# An 81-residue minibinder against a DUF1788 protein

The target was a DUF1788 domain-containing protein from Natrialbaceae.

Target sequence: MDERAERDGGSLQSGADEPGSPETRREDDALEGHELPREVREAVPDWEDPYLDRVSARLMHSYDLEKDVRVGSEQFDLYGELRVESSKHLFHPSVTYANHHMREFLYADRRAGISVADVERLVDLGHELADERVEASDQHRATEFTFVLVVPELPEEVRTFVDGFTDRTLLKYGFHGHYEIHCCVVAPDEEAVVSSARTEIGGAFALWDPLEEPRGGILGRLSGLFSR

Starting binder: MEIVILKIRLGNEELEISESDRKVVEELLKQIKEGNPKKETENYEVLSQIKGSMDKHDKYRLNVLDKENKEIYEITVIVLK

Co-folded model of the target and the binder:
């Protein structure tokens, strides 16, 4: 119901699901978070940082989220996992569905500043994570390691470096898909974002823009790989 | 199985969700989980599916053919674990 699930409101739980209650997302969560069941919304961590808390309201539709993770010597305020598989009834009715798997590991952190060297260190970390986590197989399509840095100001040299950056590694000549390192730098006070090639997560972090065509998330990515 | 249908679309038009829609979606999801190769009811057939797996639920996007009217619906549905 586009008007409100609450009007067909039998789905409103007997519990006191109040705006501004323990669910405390954002005041405009009524448009996005309202679509998800309460038990799903309540499983998402609360961030003390109001910016990340609002970003999480966008991401929880697609990601399992954790706060405050450590990877080696790096610390990240927000971690997300996305696991997607898709299958398609091909045009021939007797053909078994093709099943392809995709995963994303998302790491986001607020930092006081950023340099090109900082981004390069995260790219190196991405490759280390790939060595540990990529599970190549004939059903594997893609594994993405996405780093998002939230900073007060976006330096021009960082923007230039990230813009157009691409780092894709084929697995078994492509027979087992690929893994890819994605980078995104967001400066909310400047209303600026830069993303590397094929990185679609930036829209979730750009709170100054409405999340239109929000296919930058998980389900939209695989829809584009298969015809309808 | 416990499901929550989030959206049913025909083209760019979002449709109202009925109890009969719920029953159809539940049957299609049951067949998907059982690995049934046809994934269809008398009047509806799944053409494609995308499944996002999460700790507390699975989220599906299904493209479903209405065989009688020859229209394709996009259905977004949550399956609670």
């Amino acid at each position: 119901m586009d008007e409100r699930a609450e009007r067909d409101g039998g789905s409103l739980q007997s519990g006191a699901d109040e705006p501004g209650s323990p669910e405390t997302r954002r005041e405009d969560d009524a448009l996005e978070g309202h679509e998800l069941p309460r038990e799903v919304r309540e499983a998402v961590p609360d961030w003390e940082d109001p910016y990340l808390d609002r970003v999480s309201a966008r991401l929880m539709h697609s990601y399992d989220l954790e706060k405050d993770v450590r990877v080696g010597s790096e610390q990240f305020d927000l971690y997300g996992e996305l696991r997607v598989e898709s299958s398609k009834h091909l045009f021939h009715p007797s053909v078994t569905y093709a099943n392809h798997h995709m995963r994303e590991f998302l790491y986001a952190d607020r930092r006081a500043g950023i340099s090109v060297a900082d981004v390069e260190r995260l790219v190196d970390l991405g490759h280390e994570l790939a060595d540990e986590r990529v599970e190549a197989s004939d059903q594997h399509r893609a594994t993405e390691f996405t780093f998002v840095l939230v900073v007060p100001e976006l330096p021009e040299e960082v923007r230039t470096f990230v813009d157009g950056f691409t780092d894709r590694t084929l697995l078994k000549y492509g027979f087992h898909g690929h893994y890819e390192i994605h980078c995104c730098v967001v400066a909310p006070d400047e209303e600026a974002v830069v993303s590397s090639a094929r990185t679609e997560i930036g829209g979730a972090f750009a709170l100054w823009d409405p999340l239109e065509e929000p296919r930058g998330g998980i389900l939209g990515r695989l829809s584009g790989l298969f015809s309808r | 199985m416990e499901i929550v249908i989030l959206k049913i679309r025909l083209g760019n038009e979002e449709l109202e969700i009925s109890e009969s829609d719920r029953k159809v979606v539940e049957e299609l999801l049951k067949q998907i989980k059982e690995g049934n190769p046809k994934k269809e009811t008398e009047n509806y057939e799944v053409l494609s599916q995308i499944k996002g797996s999460m700790d507390k639920h699975d989220k599906y996007r299904l493209n479903v053919l209405d065989k009688e009217n020859k229209e394709i619906y996009e259905i977004t549905v949550i399956v609670l674990k």

The binder's second strand paired with a target strand, its L47, Q49, K51 and S53 making backbone hydrogen bonds to target H89, S87, E85 and R83. Alongside, I50 rested against target L219, L222 and S223, M54 and D55 met target D64, and H57 touched target V40.

All structures and binding outcomes here were computed, not measured. Target residues are always labelled as such; all others are the binder's. Each design was built on the current lead, initially the starting binder.

## K39Y/Q49Y

Compared with the start, K39Y/Q49Y was predicted to bind better and became the current lead. Y49 kept the backbone pairing, packed against target S87 and hydrogen-bonded to target E85. Loop residue Y39 reached target Y97, whereas lysine had lacked a steady partner. Either ring may have helped by covering more surface.

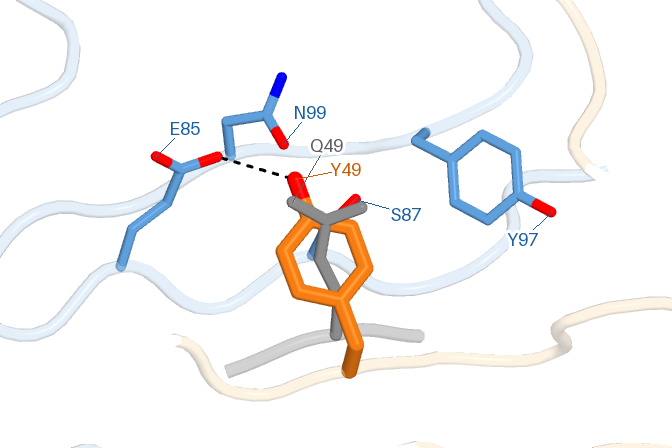
Q49Y near target E85, S87 and Y97, with the old side chain gray, the new one orange and target residues blue. These views use one predicted model apiece and draw its polar contacts as dashes; the text counts only contacts that most of the models share.

## K51M/H57F

Built from the current lead, K51M/H57F was a far weaker binder in prediction. K51 had paired with target E85, and H57, on the third strand, had touched target V40. The variant could not be placed reliably, so contacts could not explain the loss, though removing a positive charge beside glutamate was a plausible cause.

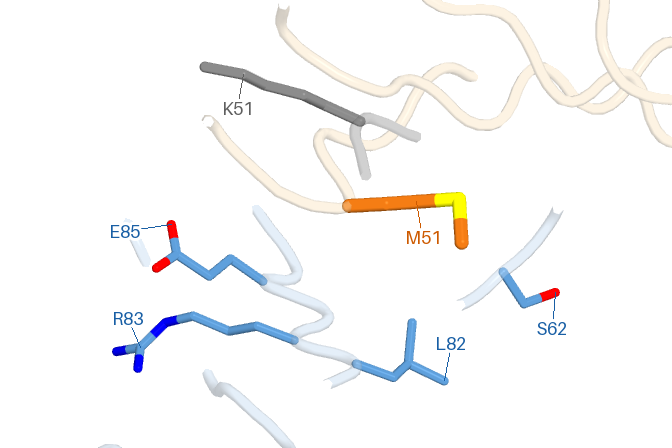
K51M with target S62, L82, R83 and E85.

## L47Q/K51R

L47Q/K51R seemed inconsequential for predicted binding and was not kept. Both positions retained their backbone bonds, and R51 formed a salt bridge with target E85. Arginine apparently could stand in for lysine.

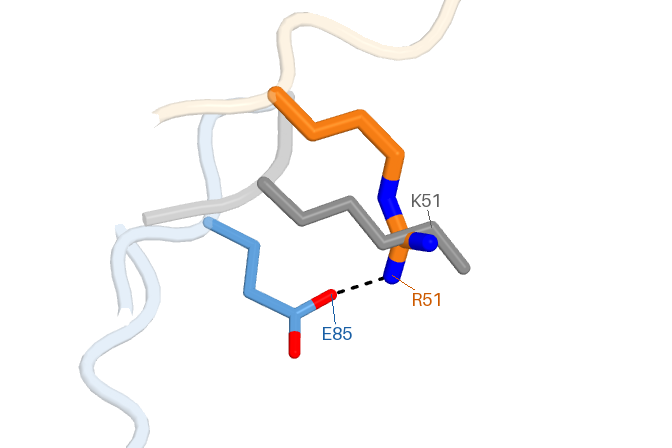
K51R beside target E85.

## I5V/L6K/K51D

The predicted affinity of I5V/L6K/K51D decreased sharply, and no dependable pose emerged. On the first strand, I5 had made no steady contact and L6 had grazed target E35. Aspartate at 51 may have repelled target E85, although the other swaps could have disturbed the binder's fold.

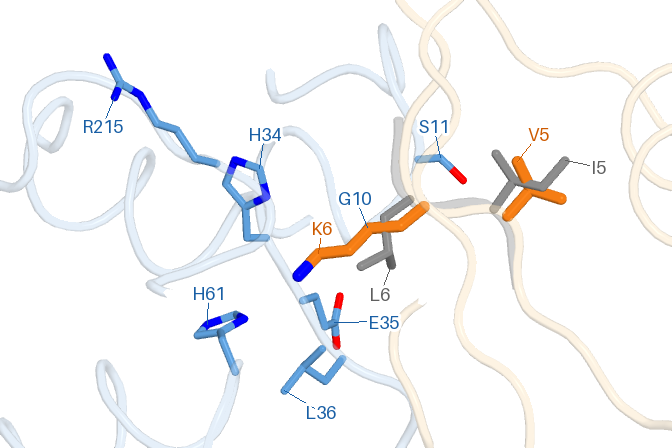
L6K and I5V, laid onto the earlier design's pose, near target H34, E35 and L36.

## E14L/H57F

With E14L/H57F, modelled binding held steady, and the lead stood. Loop position 14 had no stable partner before or after, and F57 lay against target V40 as histidine had. This tolerance pointed to K51M as the likelier liability in K51M/H57F.

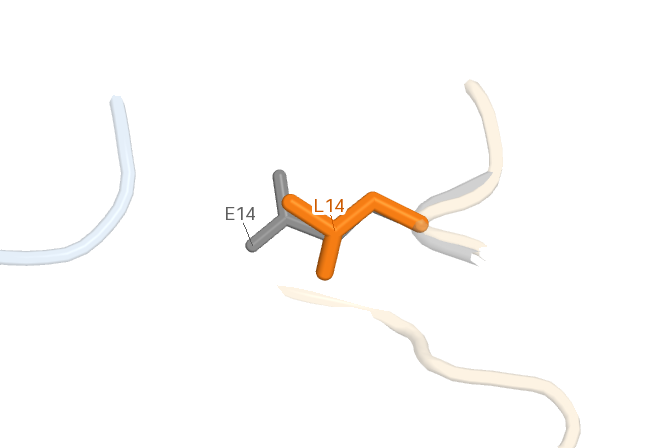
E14L, with the old binder laid onto the new pose and no target residue close enough to draw.

## V4L/E16R/G52K

Set against the current lead, V4L/E16R/G52K was judged equivalent in predicted binding. Where glycine had only brushed the target, K52 hydrogen-bonded to target S62 and packed against target L82 and L219. L4 settled onto target P37, while R16 found no partner. The cost of partly burying a charge may have offset the added packing.

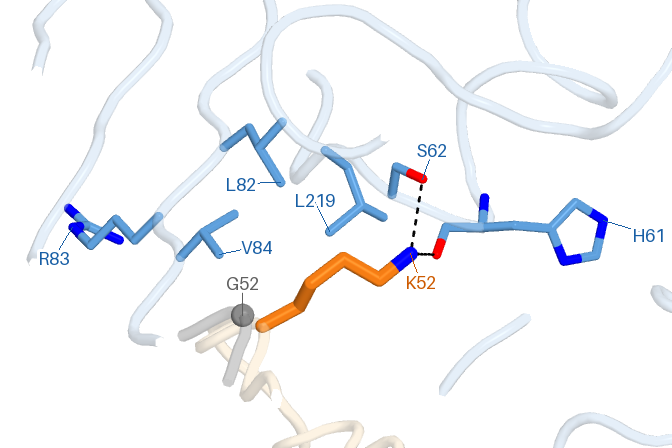
G52K among target S62, L82, V84 and L219.

## R9N/S48E

The R9N/S48E design was computed to bind neither more strongly nor more weakly. E48 leaned on target K88 as serine had, without forming a salt bridge, and N9 only skimmed target R215. Opposite charges lying close together brought no evident gain.

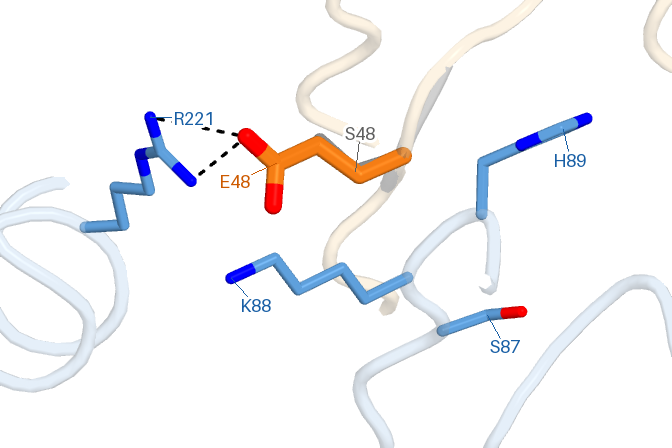
S48E near target K88 and H89, with the old binder laid onto the new pose.

## E16Y/M54R

Placed in the current lead, E16Y/M54R appeared strongly unfavorable to predicted binding. Position 16 still made no steady contact. R54 kept methionine's packing against target S62 and D64 and added hydrogen bonds to the backbone of target H61 and S62. These contacts did not explain the loss; stripping water from arginine may have cost more than the bonds repaid.

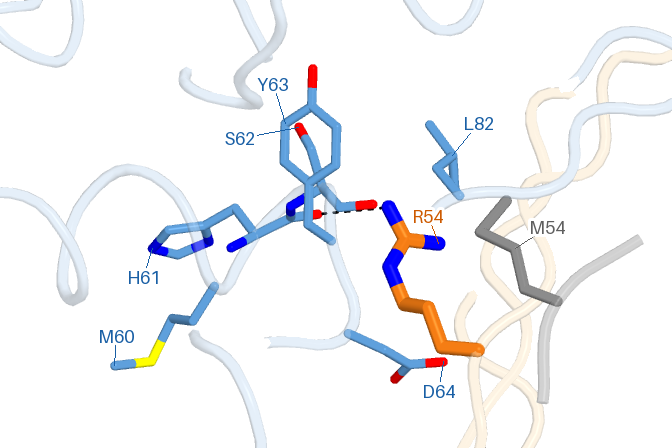
M54R with target H61, S62, Y63 and D64.

## E16I/I50K/T76M

Expected affinity decreased with E16I/I50K/T76M. I50 had packed against target L219, whereas K50 lay against target S86. Position 76, on the fourth strand, lost a faint touch on target G216, and position 16 stayed free. Giving up the nonpolar contact at 50 was the likeliest cause.

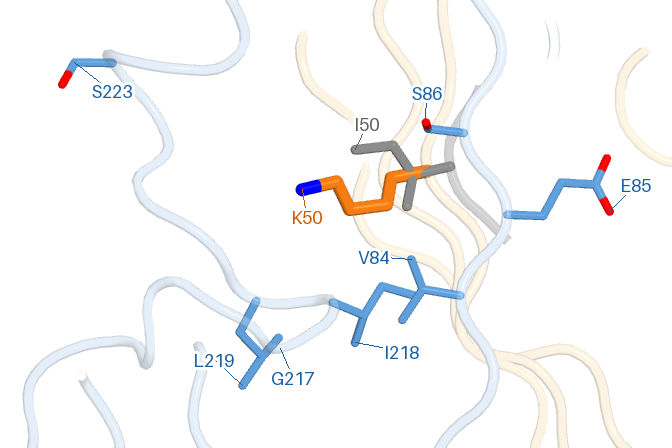
I50K near target S86, L219 and S223.

## S48P/D55Y/H57F

With S48P/D55Y/H57F, computed binding stayed level, and the swaps were dropped. Y55 kept its hold on target D64 without aspartate's like charge, and F57 touched target L36 as well as V40. However, P48 moved from target K88 to H89, L47 lost its backbone bond, and Y49 lost its bond to target E85. Proline suits strands poorly, so gains and losses may have cancelled.

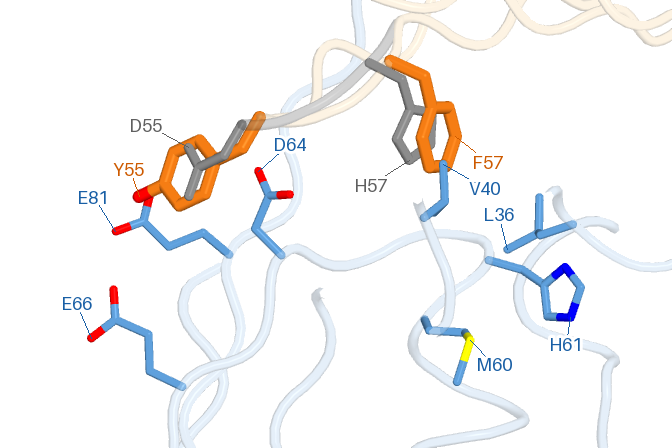
D55Y and H57F with target L36, V40, D64 and E66.

## G52I/D55K

On comparison, G52I/D55K was predicted to bind far better and became the current lead. I52 packed against target S62, L82 and L219, supplying a nonpolar, strand-favoring side chain where glycine had none. In the following loop, K55 kept the backbone bond to target D64, removed the like-charge pairing and formed a salt bridge with target E66. Both changes made chemical sense, but neither was tested alone.

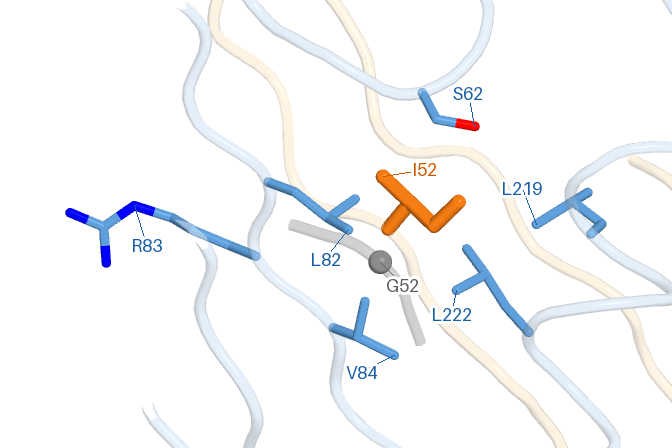
G52I among target S62, L82, V84 and L219.

## E13F/K51H/I52Q

Made from the new lead, E13F/K51H/I52Q was modelled as a much weaker binder. Q52 hydrogen-bonded to the backbone of target S62 but gave up isoleucine's contacts with target L82 and L219. H51 kept its backbone bond to target E85 without lysine's packing, and position 13 stayed out of contact. Either strand swap could have been responsible.

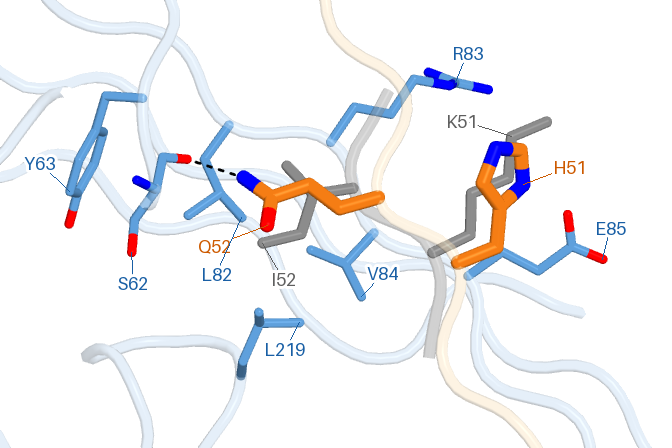
I52Q and K51H with target S62, L82, V84 and E85.

## I50N/I52E

I50N/I52E seemed highly unfavorable to modelled binding. N50 traded packing against target S223 for a hydrogen bond to target S86. E52 bonded to target S62 but brought a carboxylate against target L82 and L219. The new polar bonds probably could not replace the burial of two isoleucines.

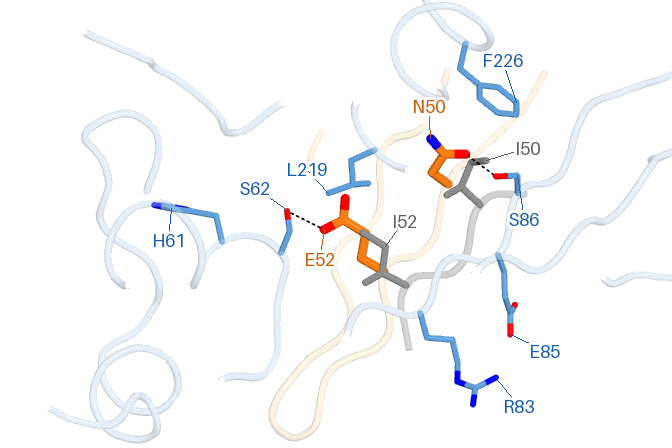
I52E and I50N with target S62, S86, L219 and F226.

## S18T/S20E/H57A

The predicted affinity of S18T/S20E/H57A increased, making it the current lead. Positions 18 and 20 had no steady target contact, and A57 scarcely reached target V40. In the shifted pose, however, K56 packed against target E39 and V40, and K59 hydrogen-bonded to the backbone of target H61. The smaller residue may have let its neighbors settle, although indirect effects of the other swaps remained possible.

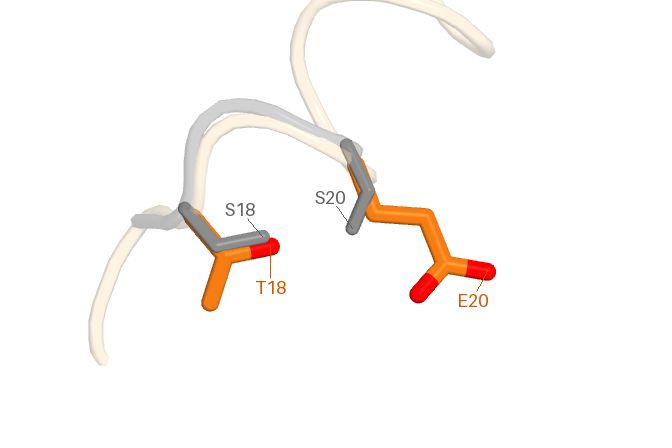
S18T and S20E, with no target residue near enough to draw.

## S53Q/R61F

With S53Q/R61F, predicted binding weakened greatly. Q53 kept the backbone bond to target R83, and F61, on the third strand, exchanged a like-charge approach to target R215 for packing against target I218 and L219. That looked attractive locally, but the binder shifted and L47 lost its backbone bond to target H89. The contacts gave no firm explanation for so large a loss.

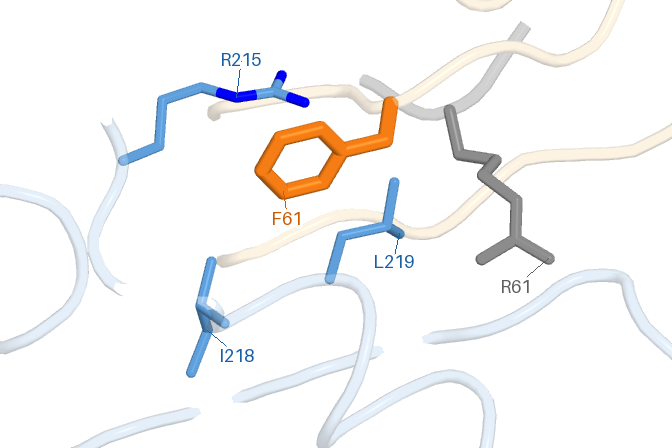
R61F near target R215, I218 and L219, with the old binder laid onto the new pose.

## Y49K/I52V

Weighed against the current lead, Y49K/I52V was predicted to bind equally well and was not adopted. K49 preserved the backbone pairing with target S87 and replaced ring packing with a hydrogen bond. V52 touched target S62 as isoleucine had, suggesting that a smaller branched, nonpolar residue sufficed.

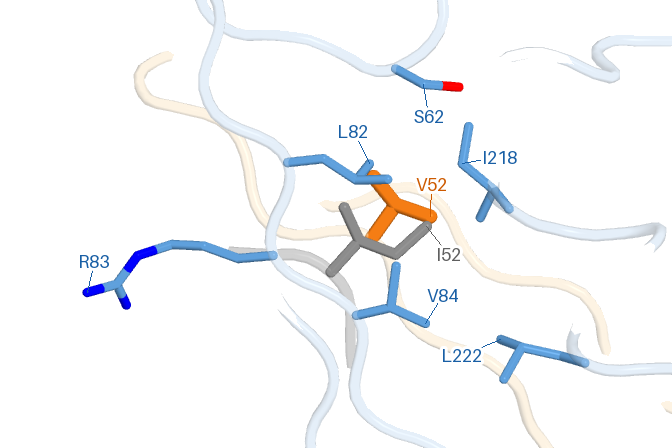
I52V among target S62, L82 and V84.

## K38I/I52R

The K38I/I52R design was computed to be by far the weaker binder. Loop residue K38 had packed against target H89, which I38 only grazed. R52 lay against target S62 and L82, while M54 lost its contact with target S62 and K59 its bond to target H61. A bulky charge at 52 may have displaced them, though K38I could have contributed.

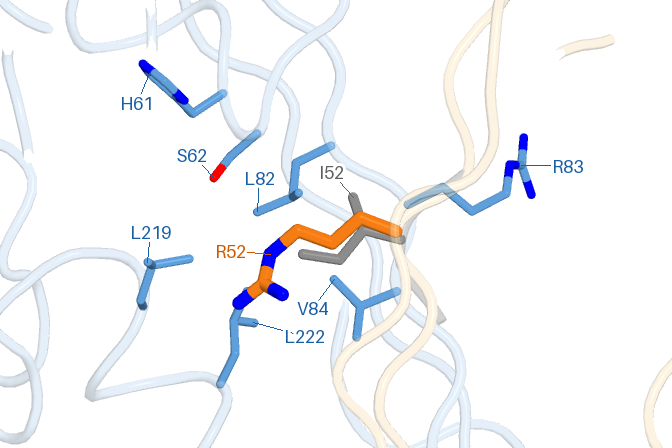
I52R with target H61, S62, L82 and L219.

## The final design

The best design overall carried S18T/S20E/K39Y/Q49Y/G52I/D55K/H57A. It was predicted to bind far better than the start, through a confidently modelled interface.

Final sequence: MEIVILKIRLGNEELEITEEDRKVVEELLKQIKEGNPKYETENYEVLSYIKISMKKADKYRLNVLDKENKEIYEITVIVLK

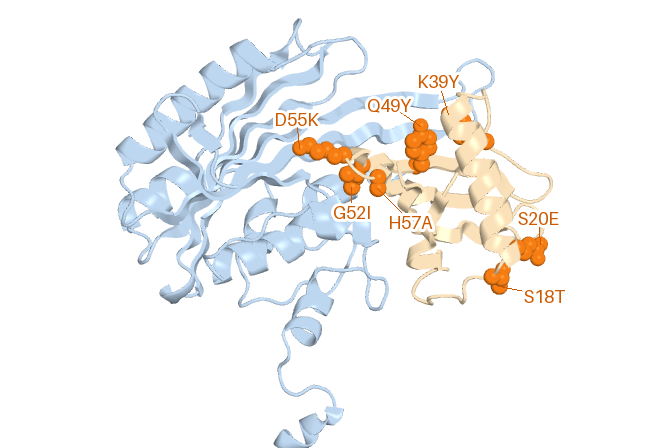
The final complex, with the target pale blue, the binder pale orange and side chains that differ from the start as orange spheres.

## What this target wants

The predictions favored a binder strand whose positions 47, 49, 51 and 53 paired through the backbone with target H89, S87, E85 and R83. Along it, they favored isoleucine at 50 near the target's C-terminal nonpolar residues, lysine or arginine at 51 beside target E85, isoleucine or valine at 52, and methionine at 54 against target S62 and D64. Tyrosine or lysine served at 49. Beyond the strand, the best design had lysine at 55, reaching target E66, and a small residue at 57.

Because swaps came in groups, the cautions are inferences. The predictions argued against polar or charged replacements for the isoleucines at 50 and 52, loss of the positive charge at 51, arginine at 54, and the S53Q/R61F pair. Extra hydrogen bonds were generally a poor trade for nonpolar packing at 50 and 52.